# Editing a nanobody against Hfq

The starting design is a 126-residue nanobody that lies against the bacterial RNA-binding protein Hfq, mainly through its CDR3 loop.

Hfq sequence: MSNDKKQNLQDVFLNTVRKNKTALTIFLVNGVKLQGVVTWFDNFCVLLKREGQIQLVYKHAISTIMPSQPVQLFDKDEGEDESAD

Starting nanobody: QVQLQESGGGLVQAGGSLRLSCAASGSILSIYPVGWYRQAPGKEREFVAGINQDDGTDYADSVKGRFTISRDNAKNTVYLQMNSLKPEDTAVYYCAVLLGILLGGAKFREEYFPYWGQGTQVTVSS

Co-folded model of the target and the binder:
């Protein structure tokens, strides 16, 4: 069975941290670390906001995107396990 | 709360095999990047093998062809199959997880992985 979660994880992750305004550390391929909140993204880049400044970061320049705290990517566990029935 | 637990270590003769397991609560090991690292006494911790969120793998040169990393999404478990073990493979082995994104072509650098297990000892006797 194909694992569609793996194919979509980047978009689900980026959308979640954008909506939640989760603080991120982004490691670039050249060793630079960036910190901020993602305000927008597409297939090629992300916009990272820190202290009122917005910078565009191309995904090909990124090694890792690390949240400051674990994020919940799928709400099914909270909403699905409803005992009210 | 992220808790990782390694298992499967032990004492084995050179040429033997072991399979290490890394388990976690929740489904994190089925979808996130996972790395195996090892540290021998008096040595710096070094990368062994990694598996990305898209199941791409990478290996240290010293273990290529002998070790295989894999995951079982149904069991939320990552494995390290270690064949043709040598005394220089003796170390404490750690699994680590990035609850984030490791983009294509990126190396499994230790600093990218914030969550680590306690380690499991592998001892290879000559």

Numbering runs sequentially along each chain and follows no antibody scheme. The nanobody's Ile101 and Leu103 form backbone hydrogen bonds with Ile65 and Ser63 in a strand of Hfq. Other CDR3 side chains cover Hfq's Phe27, Thr64, Met66 and Pro70, while CDR1 and CDR2 reach its Leu9, Leu73 and Phe74.

Every complex described here is a computed model, and every outcome is a prediction drawn from such models, not a measurement. Each variant edits the running best nanobody and is compared with it.

## Threonine in place of Leu102, histidine in place of Leu103

Leu102 grazes Hfq's Ser63 and Thr64, while Leu103 rests against its Ile62, Ser63 and Ile65. With both edits, the modelled interaction gets much weaker. Thr102 meets Thr64, and His103 keeps the backbone bond but loses both isoleucines. A polar ring may suit that greasy patch poorly, though either edit could be responsible.

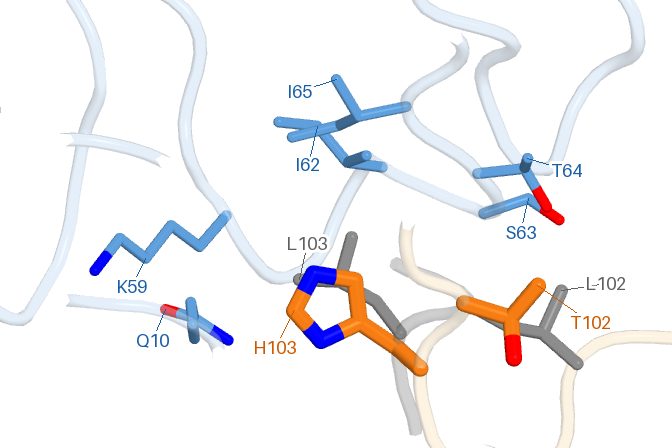
Histidine in place of Leu103 and threonine in place of Leu102 near Hfq's Ile62 to Ile65, with old side chains gray, new ones orange and target residues blue. These views use one predicted model apiece and draw its polar contacts as dashes; some don't hold up in repeat predictions, and the text doesn't count them.

## Phenylalanine in place of Leu103

Here Leu103, which covers Hfq's Ile62, Ser63 and Ile65, changes alone. The variant is predicted to bind more tightly and becomes the running best. Phe103 retains those contacts and the backbone bond, and adds Hfq's Gln10 and Lys59. The larger nonpolar ring probably covers the patch more fully.

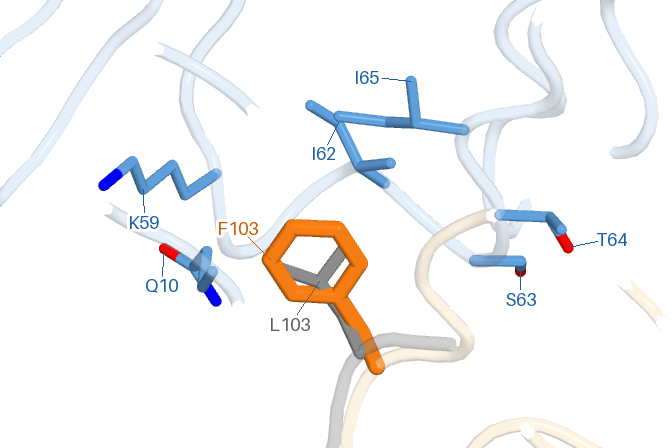
Phenylalanine in place of Leu103, with Hfq's Gln10, Lys59, Ile62 and Ile65.

## Serine in place of Phe103, leucine in place of Tyr112

Phe103 spans the patch around Hfq's Ile62, and Tyr112 lies against its Phe27, Ser63 and Thr64. This variant scores far below the running best, and no reliable pose emerges. Removing two aromatic rings at once may cost too much contact surface.

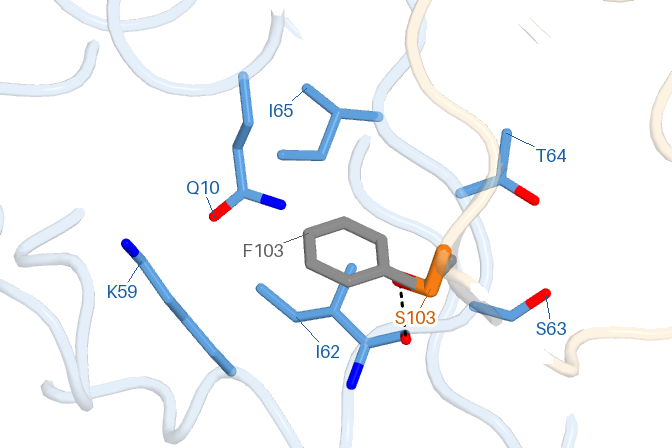
Serine in place of Phe103, with Hfq's Gln10, Lys59, Ile62 and Ile65.

## Alanine in place of Leu102

Leu102 makes only glancing contact with Hfq's Ser63 and Thr64. Shortening it is predicted to be very harmful here. Ala102 brushes the same two residues, so the contacts do not explain the drop.

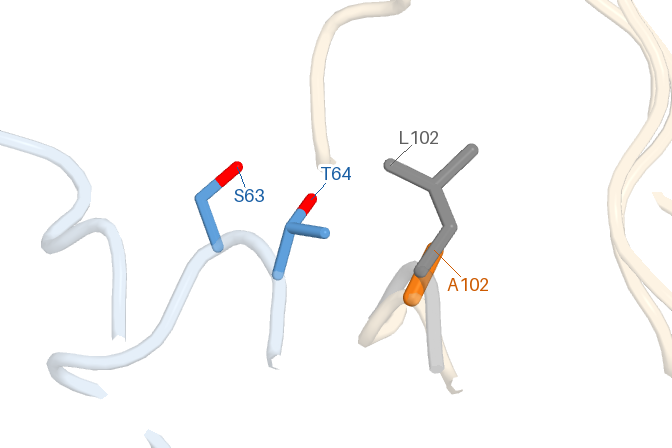
Alanine in place of Leu102, beside Hfq's Ser63 and Thr64.

## Lysine in place of Asp58, glutamate in place of Tyr112

Asp58, in CDR2, has no lasting contact with the target, whereas Tyr112 covers Hfq's Phe27, Ser63 and Thr64. The modelled interaction gets stronger, and both edits are carried forward.

Lys58 also stays clear of the target. Glu112 still lies against Phe27 and Thr64 and now hydrogen-bonds to Ser63 and Thr64, whose hydroxyls are natural partners for a carboxylate. Elsewhere, the nanobody's Lys107 gains Hfq's Val29, and Ile101 trades Hfq's Leu9 for Leu14 and Ile65. The new bonds are a plausible cause, but neither edit is tested alone.

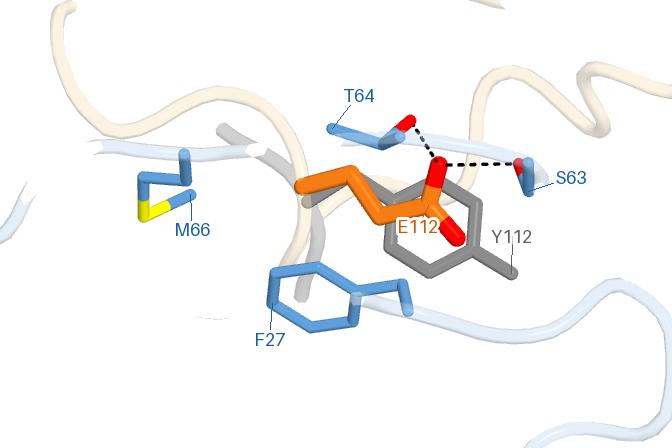
Glutamate in place of Tyr112, with Hfq's Phe27, Ser63 and Thr64.

## Tyrosine in place of Leu99, tryptophan in place of Phe103

Leu99 sits against Hfq's Pro70, and Phe103 against its Gln10, Lys59, Ile62 and Ile65. The variant is predicted to bind far more weakly and has no dependable pose. Either larger ring might crowd its site.

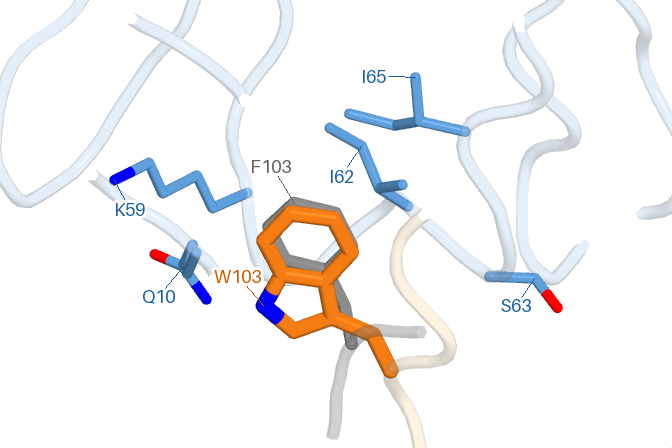
Tryptophan in place of Phe103, with Hfq's Gln10, Lys59, Ile62 and Ile65.

## Tryptophan in place of Leu98, leucine in place of Phe113

Leu98 bridges Hfq's Thr64 and Met66, and Phe113 skims Met66. Together the edits score far below the running best. Leu113 still skims Met66, but Trp98 loses Thr64, and a salt bridge between the nanobody's Glu111 and Hfq's Lys33 disappears. The bulky indole may shift the loop, though the second edit could contribute.

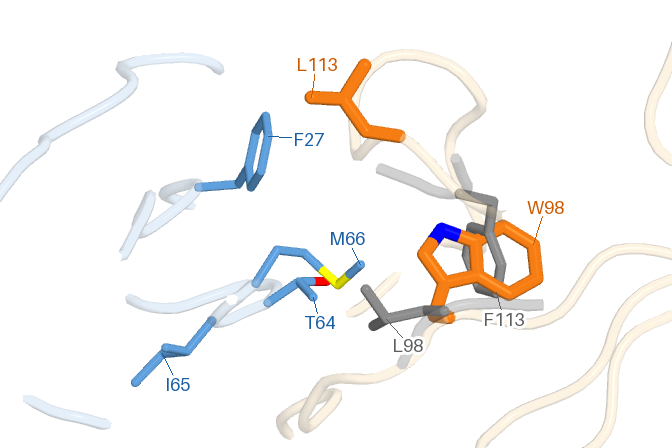
Tryptophan in place of Leu98 and leucine in place of Phe113, near Hfq's Thr64 and Met66.

## Arginine in place of Tyr32, arginine in place of Leu98

Tyr32, in CDR1, leans on Hfq's Leu73, and Leu98 on its Thr64 and Met66. The pair is predicted to be very harmful, leaving the pose uncertain. Both edits bring a charge to largely nonpolar surface, which probably offers little in return for the water it displaces.

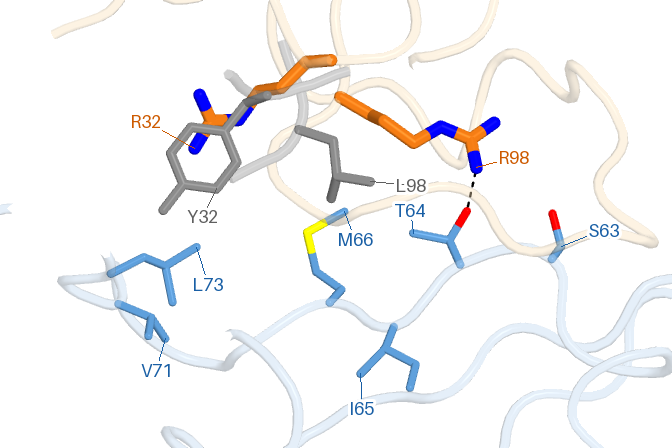
Arginine in place of both Tyr32 and Leu98, with Hfq's Thr64, Met66 and Leu73.

## Serine in place of Asn52, alanine in place of Leu102

Asn52, in CDR2, makes no consistent target contact, and Leu102 now rests on Hfq's Thr64. The variant scores above the running best and replaces it.

Ser52 stays off the target and Ala102 only brushes Ser63 and Thr64, while the nanobody's Ile31 and Ala106 pick up Hfq's Leu9 and Ser63. The same alanine was predicted to be very harmful earlier, so its effect may depend on Ser52 or on the edits at 58 and 112. The contacts do not settle this.

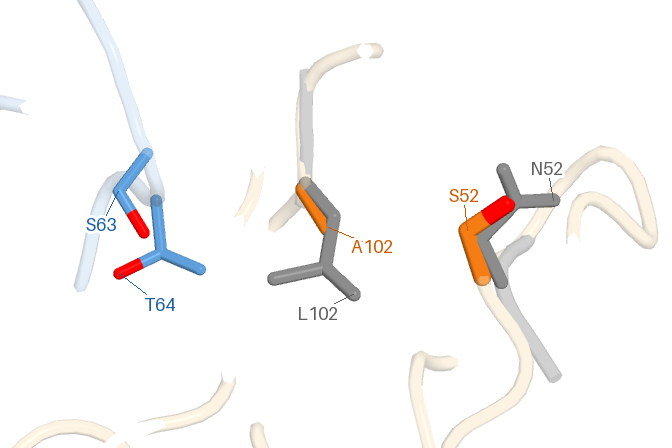
Alanine in place of Leu102 and serine in place of Asn52, with Hfq's Ser63 and Thr64.

## Asparagine in place of Gly100, aspartate in place of Glu111

Gly100 lightly touches Hfq's Phe13, Ile65 and Pro67. Glu111 lies against its Phe27 and forms the salt bridge with Lys33. The modelled interaction gets far weaker, with no trustworthy pose. There may be no room for a side chain at 100, or the shorter aspartate may fail to reach Lys33.

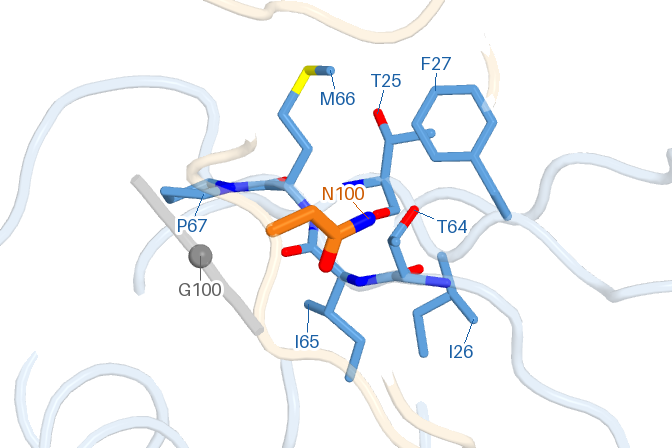
Asparagine in place of Gly100 near Hfq's Ile65 and Pro67, with the variant laid onto the earlier design's pose.

## Isoleucine in place of Arg109, arginine in place of Pro114

Arg109 hydrogen-bonds to the backbone of Hfq's Leu28 and Val29, and Pro114 sits on its Met66. This variant is predicted to bind more weakly. Arg114 keeps Met66 and bonds to the backbone of Hfq's Pro67 and Ser68, but Ile109 loses hold of the target. The new bonds may not repay the lost ones, or the loop may miss proline's rigidity.

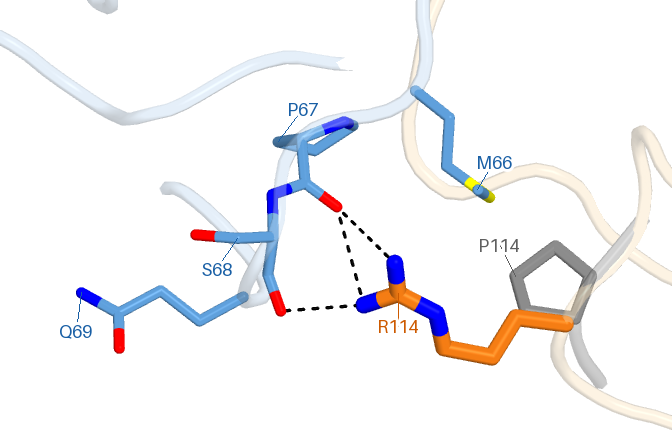
Arginine in place of Pro114, with Hfq's Met66, Pro67 and Ser68.

## Leucine in place of Tyr115

Tyr115 has only a light contact with Hfq's Pro70. The variant scores below the running best. Leu115 makes no lasting target contact, and the nanobody's Leu98 and Leu99 lose Hfq's Met66 and Pro70, respectively. This suggests that the tyrosine helps hold those leucines in position.

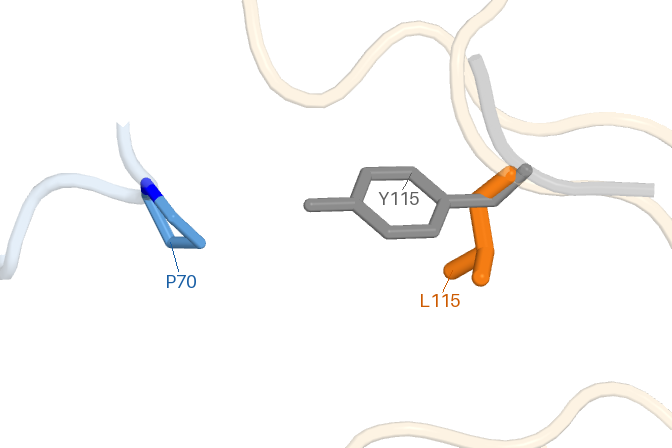
Leucine in place of Tyr115, near Hfq's Pro70.

## Asparagine in place of Leu98, valine in place of Phe113

Leu98 covers Hfq's Thr64 and Met66, with Phe113 just reaching Met66. These edits are predicted to be very harmful, and the model settles on no clear pose. A polar amide may be a poor partner for methionine, and valine may support the loop less well than phenylalanine.

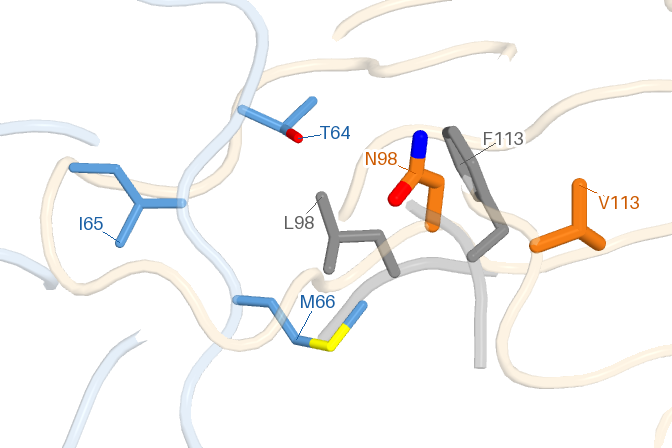
Asparagine in place of Leu98 and valine in place of Phe113 near Hfq's Thr64 and Met66, with the variant laid onto the earlier design's pose.

## Valine in place of Ala106, valine in place of Phe108

Ala106 sits against Hfq's Ser63, which Phe108 only grazes. Predicted binding is much weaker. Val106 comes away from the target, Val108 meets Hfq's Thr64, and the nanobody loses its Lys107 packing against Val29 and its Glu111 salt bridge. These wider losses suggest that the loop sits differently.

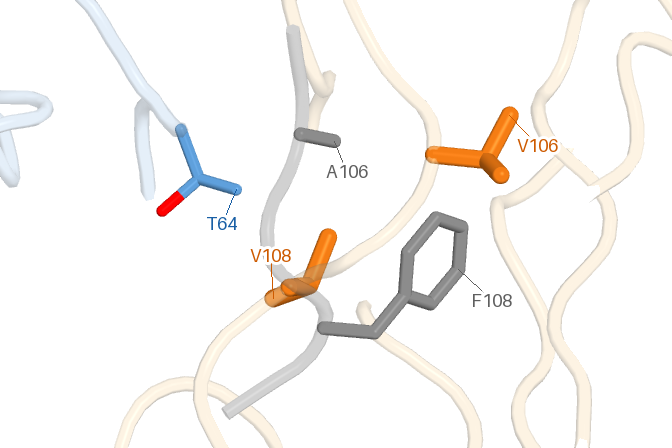
Valine in place of both Ala106 and Phe108 near Hfq's Thr64, with the old binder laid onto the new pose.

## Leucine in place of Ile31, valine in place of Phe103

Ile31 touches Hfq's Leu9, and Phe103 its Gln10, Lys59, Ile62 and Ile65. The variant scores about level with the running best, which is retained. Val103 keeps Lys59, Ile62 and the backbone bond. Leu31 adds Hfq's Leu73, while the nanobody's Tyr32 and Asp54 bond to the backbone of Hfq's Val71 and Leu9. Those gains may offset the smaller side chain at 103.

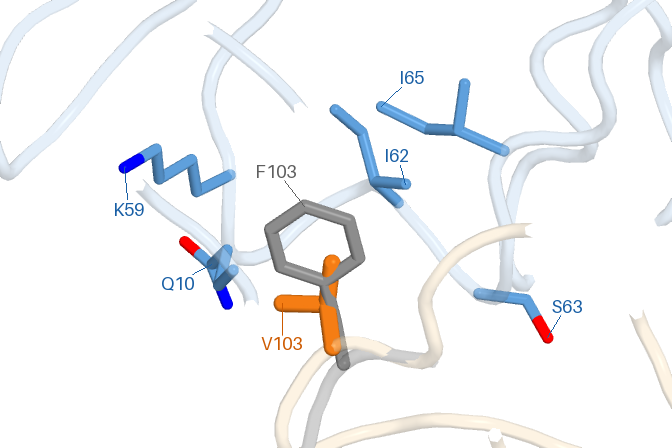
Valine in place of Phe103, with Hfq's Gln10, Lys59, Ile62 and Ile65.

## Threonine in place of Ile31

Ile31 rests against Hfq's Leu9. The edit is predicted to be harmless but brings no gain, so it is not kept. Thr31 only skims Hfq's Leu9 and Leu73, suggesting that close packing here matters little.

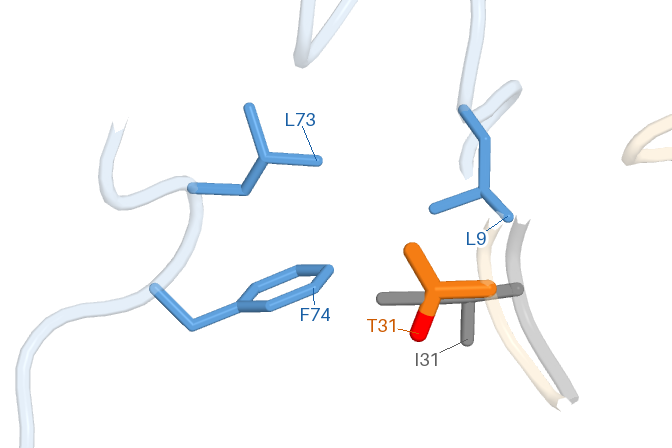
Threonine in place of Ile31, with Hfq's Leu9, Leu73 and Phe74.

## Serine in place of Lys107

Lys107 lies against Hfq's Val29, and its backbone bonds to Hfq's Ser63. The modelled interaction is essentially unchanged, and lysine stays. Ser107 preserves that bond and adds one to the Val29 backbone, while the nanobody's Arg109 loses its bond to Hfq's Leu28. The positive charge at 107 seems dispensable.

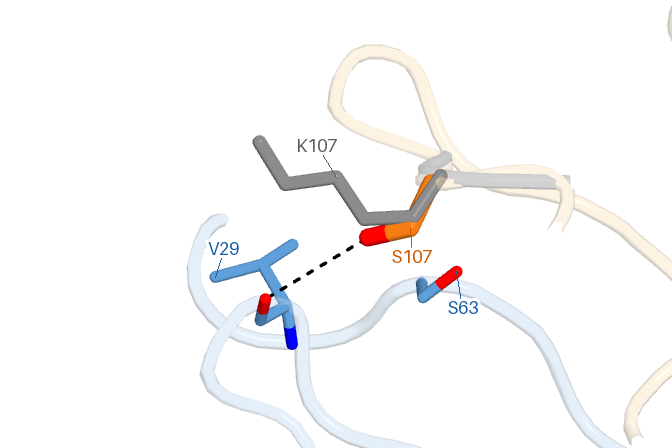
Serine in place of Lys107, with Hfq's Val29 and Ser63.

## Tyrosine in place of Ile31, tyrosine in place of Phe103

Ile31 meets Hfq's Leu9, and Phe103 covers the patch around its Ile62. The variant is predicted to bind about as tightly as the running best and does not replace it. Tyr31 adds Hfq's Phe74, and Tyr103 keeps the ring's contacts while hydrogen-bonding to Hfq's Gln10. However, the nanobody's Ile101 loses its packing against Leu14 and Ile65, which may cancel these gains.

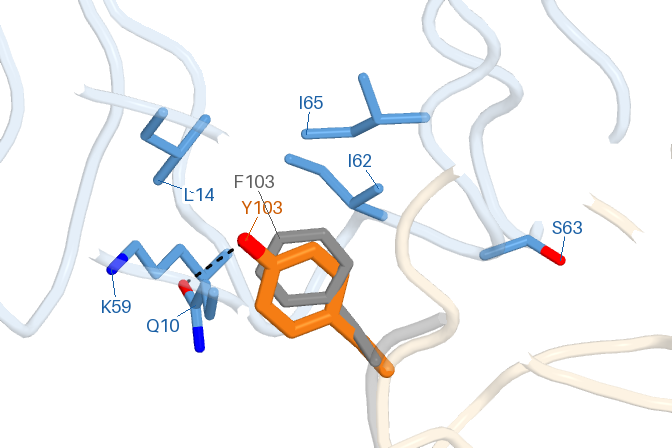
Tyrosine in place of Phe103, with Hfq's Gln10, Lys59, Ile62 and Ile65.

## The resulting design

The overall best carries serine in place of Asn52, lysine in place of Asp58, alanine in place of Leu102, phenylalanine in place of Leu103 and glutamate in place of Tyr112. It is predicted to bind far more tightly than the starting design, and its interface is modelled with confidence.

Final nanobody: QVQLQESGGGLVQAGGSLRLSCAASGSILSIYPVGWYRQAPGKEREFVAGISQDDGTKYADSVKGRFTISRDNAKNTVYLQMNSLKPEDTAVYYCAVLLGIAFGGAKFREEEFPYWGQGTQVTVSS

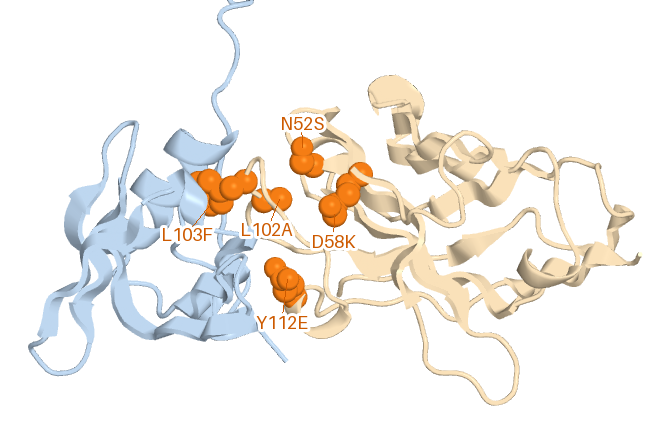
The whole final complex, with Hfq pale blue, the nanobody pale orange and side chains that differ from the start as orange spheres.

## What Hfq wants from a binder

The predictions favor a CDR3 that pairs with Hfq's Ser63 and Ile65 through the backbone at binder positions 103 and 101, with Ile101 against the target's Phe13 and Leu14. Position 103 suits a largely nonpolar side chain. Phenylalanine is the only edit predicted to help on its own, while valine and tyrosine hold level alongside edits at 31.

The favored design also puts leucines at 98 and 99 against Hfq's Met66 and Pro70, apparently supported by Tyr115. Its polar side chains have specific target partners: Glu112 with Ser63 and Thr64, Glu111 with Lys33, and Arg109 with the Leu28 and Val29 backbone. Binder positions 31 and 107 tolerate change, whereas 102 depends on context.

The predictions disfavor histidine, serine or tryptophan at 103, bulky or polar replacements for Leu98, and changes to Gly100 or Ala106, although each of these comes paired with another edit and cannot be blamed alone. They also caution against trimming a residue just because it makes little contact, since it may hold the loop in shape.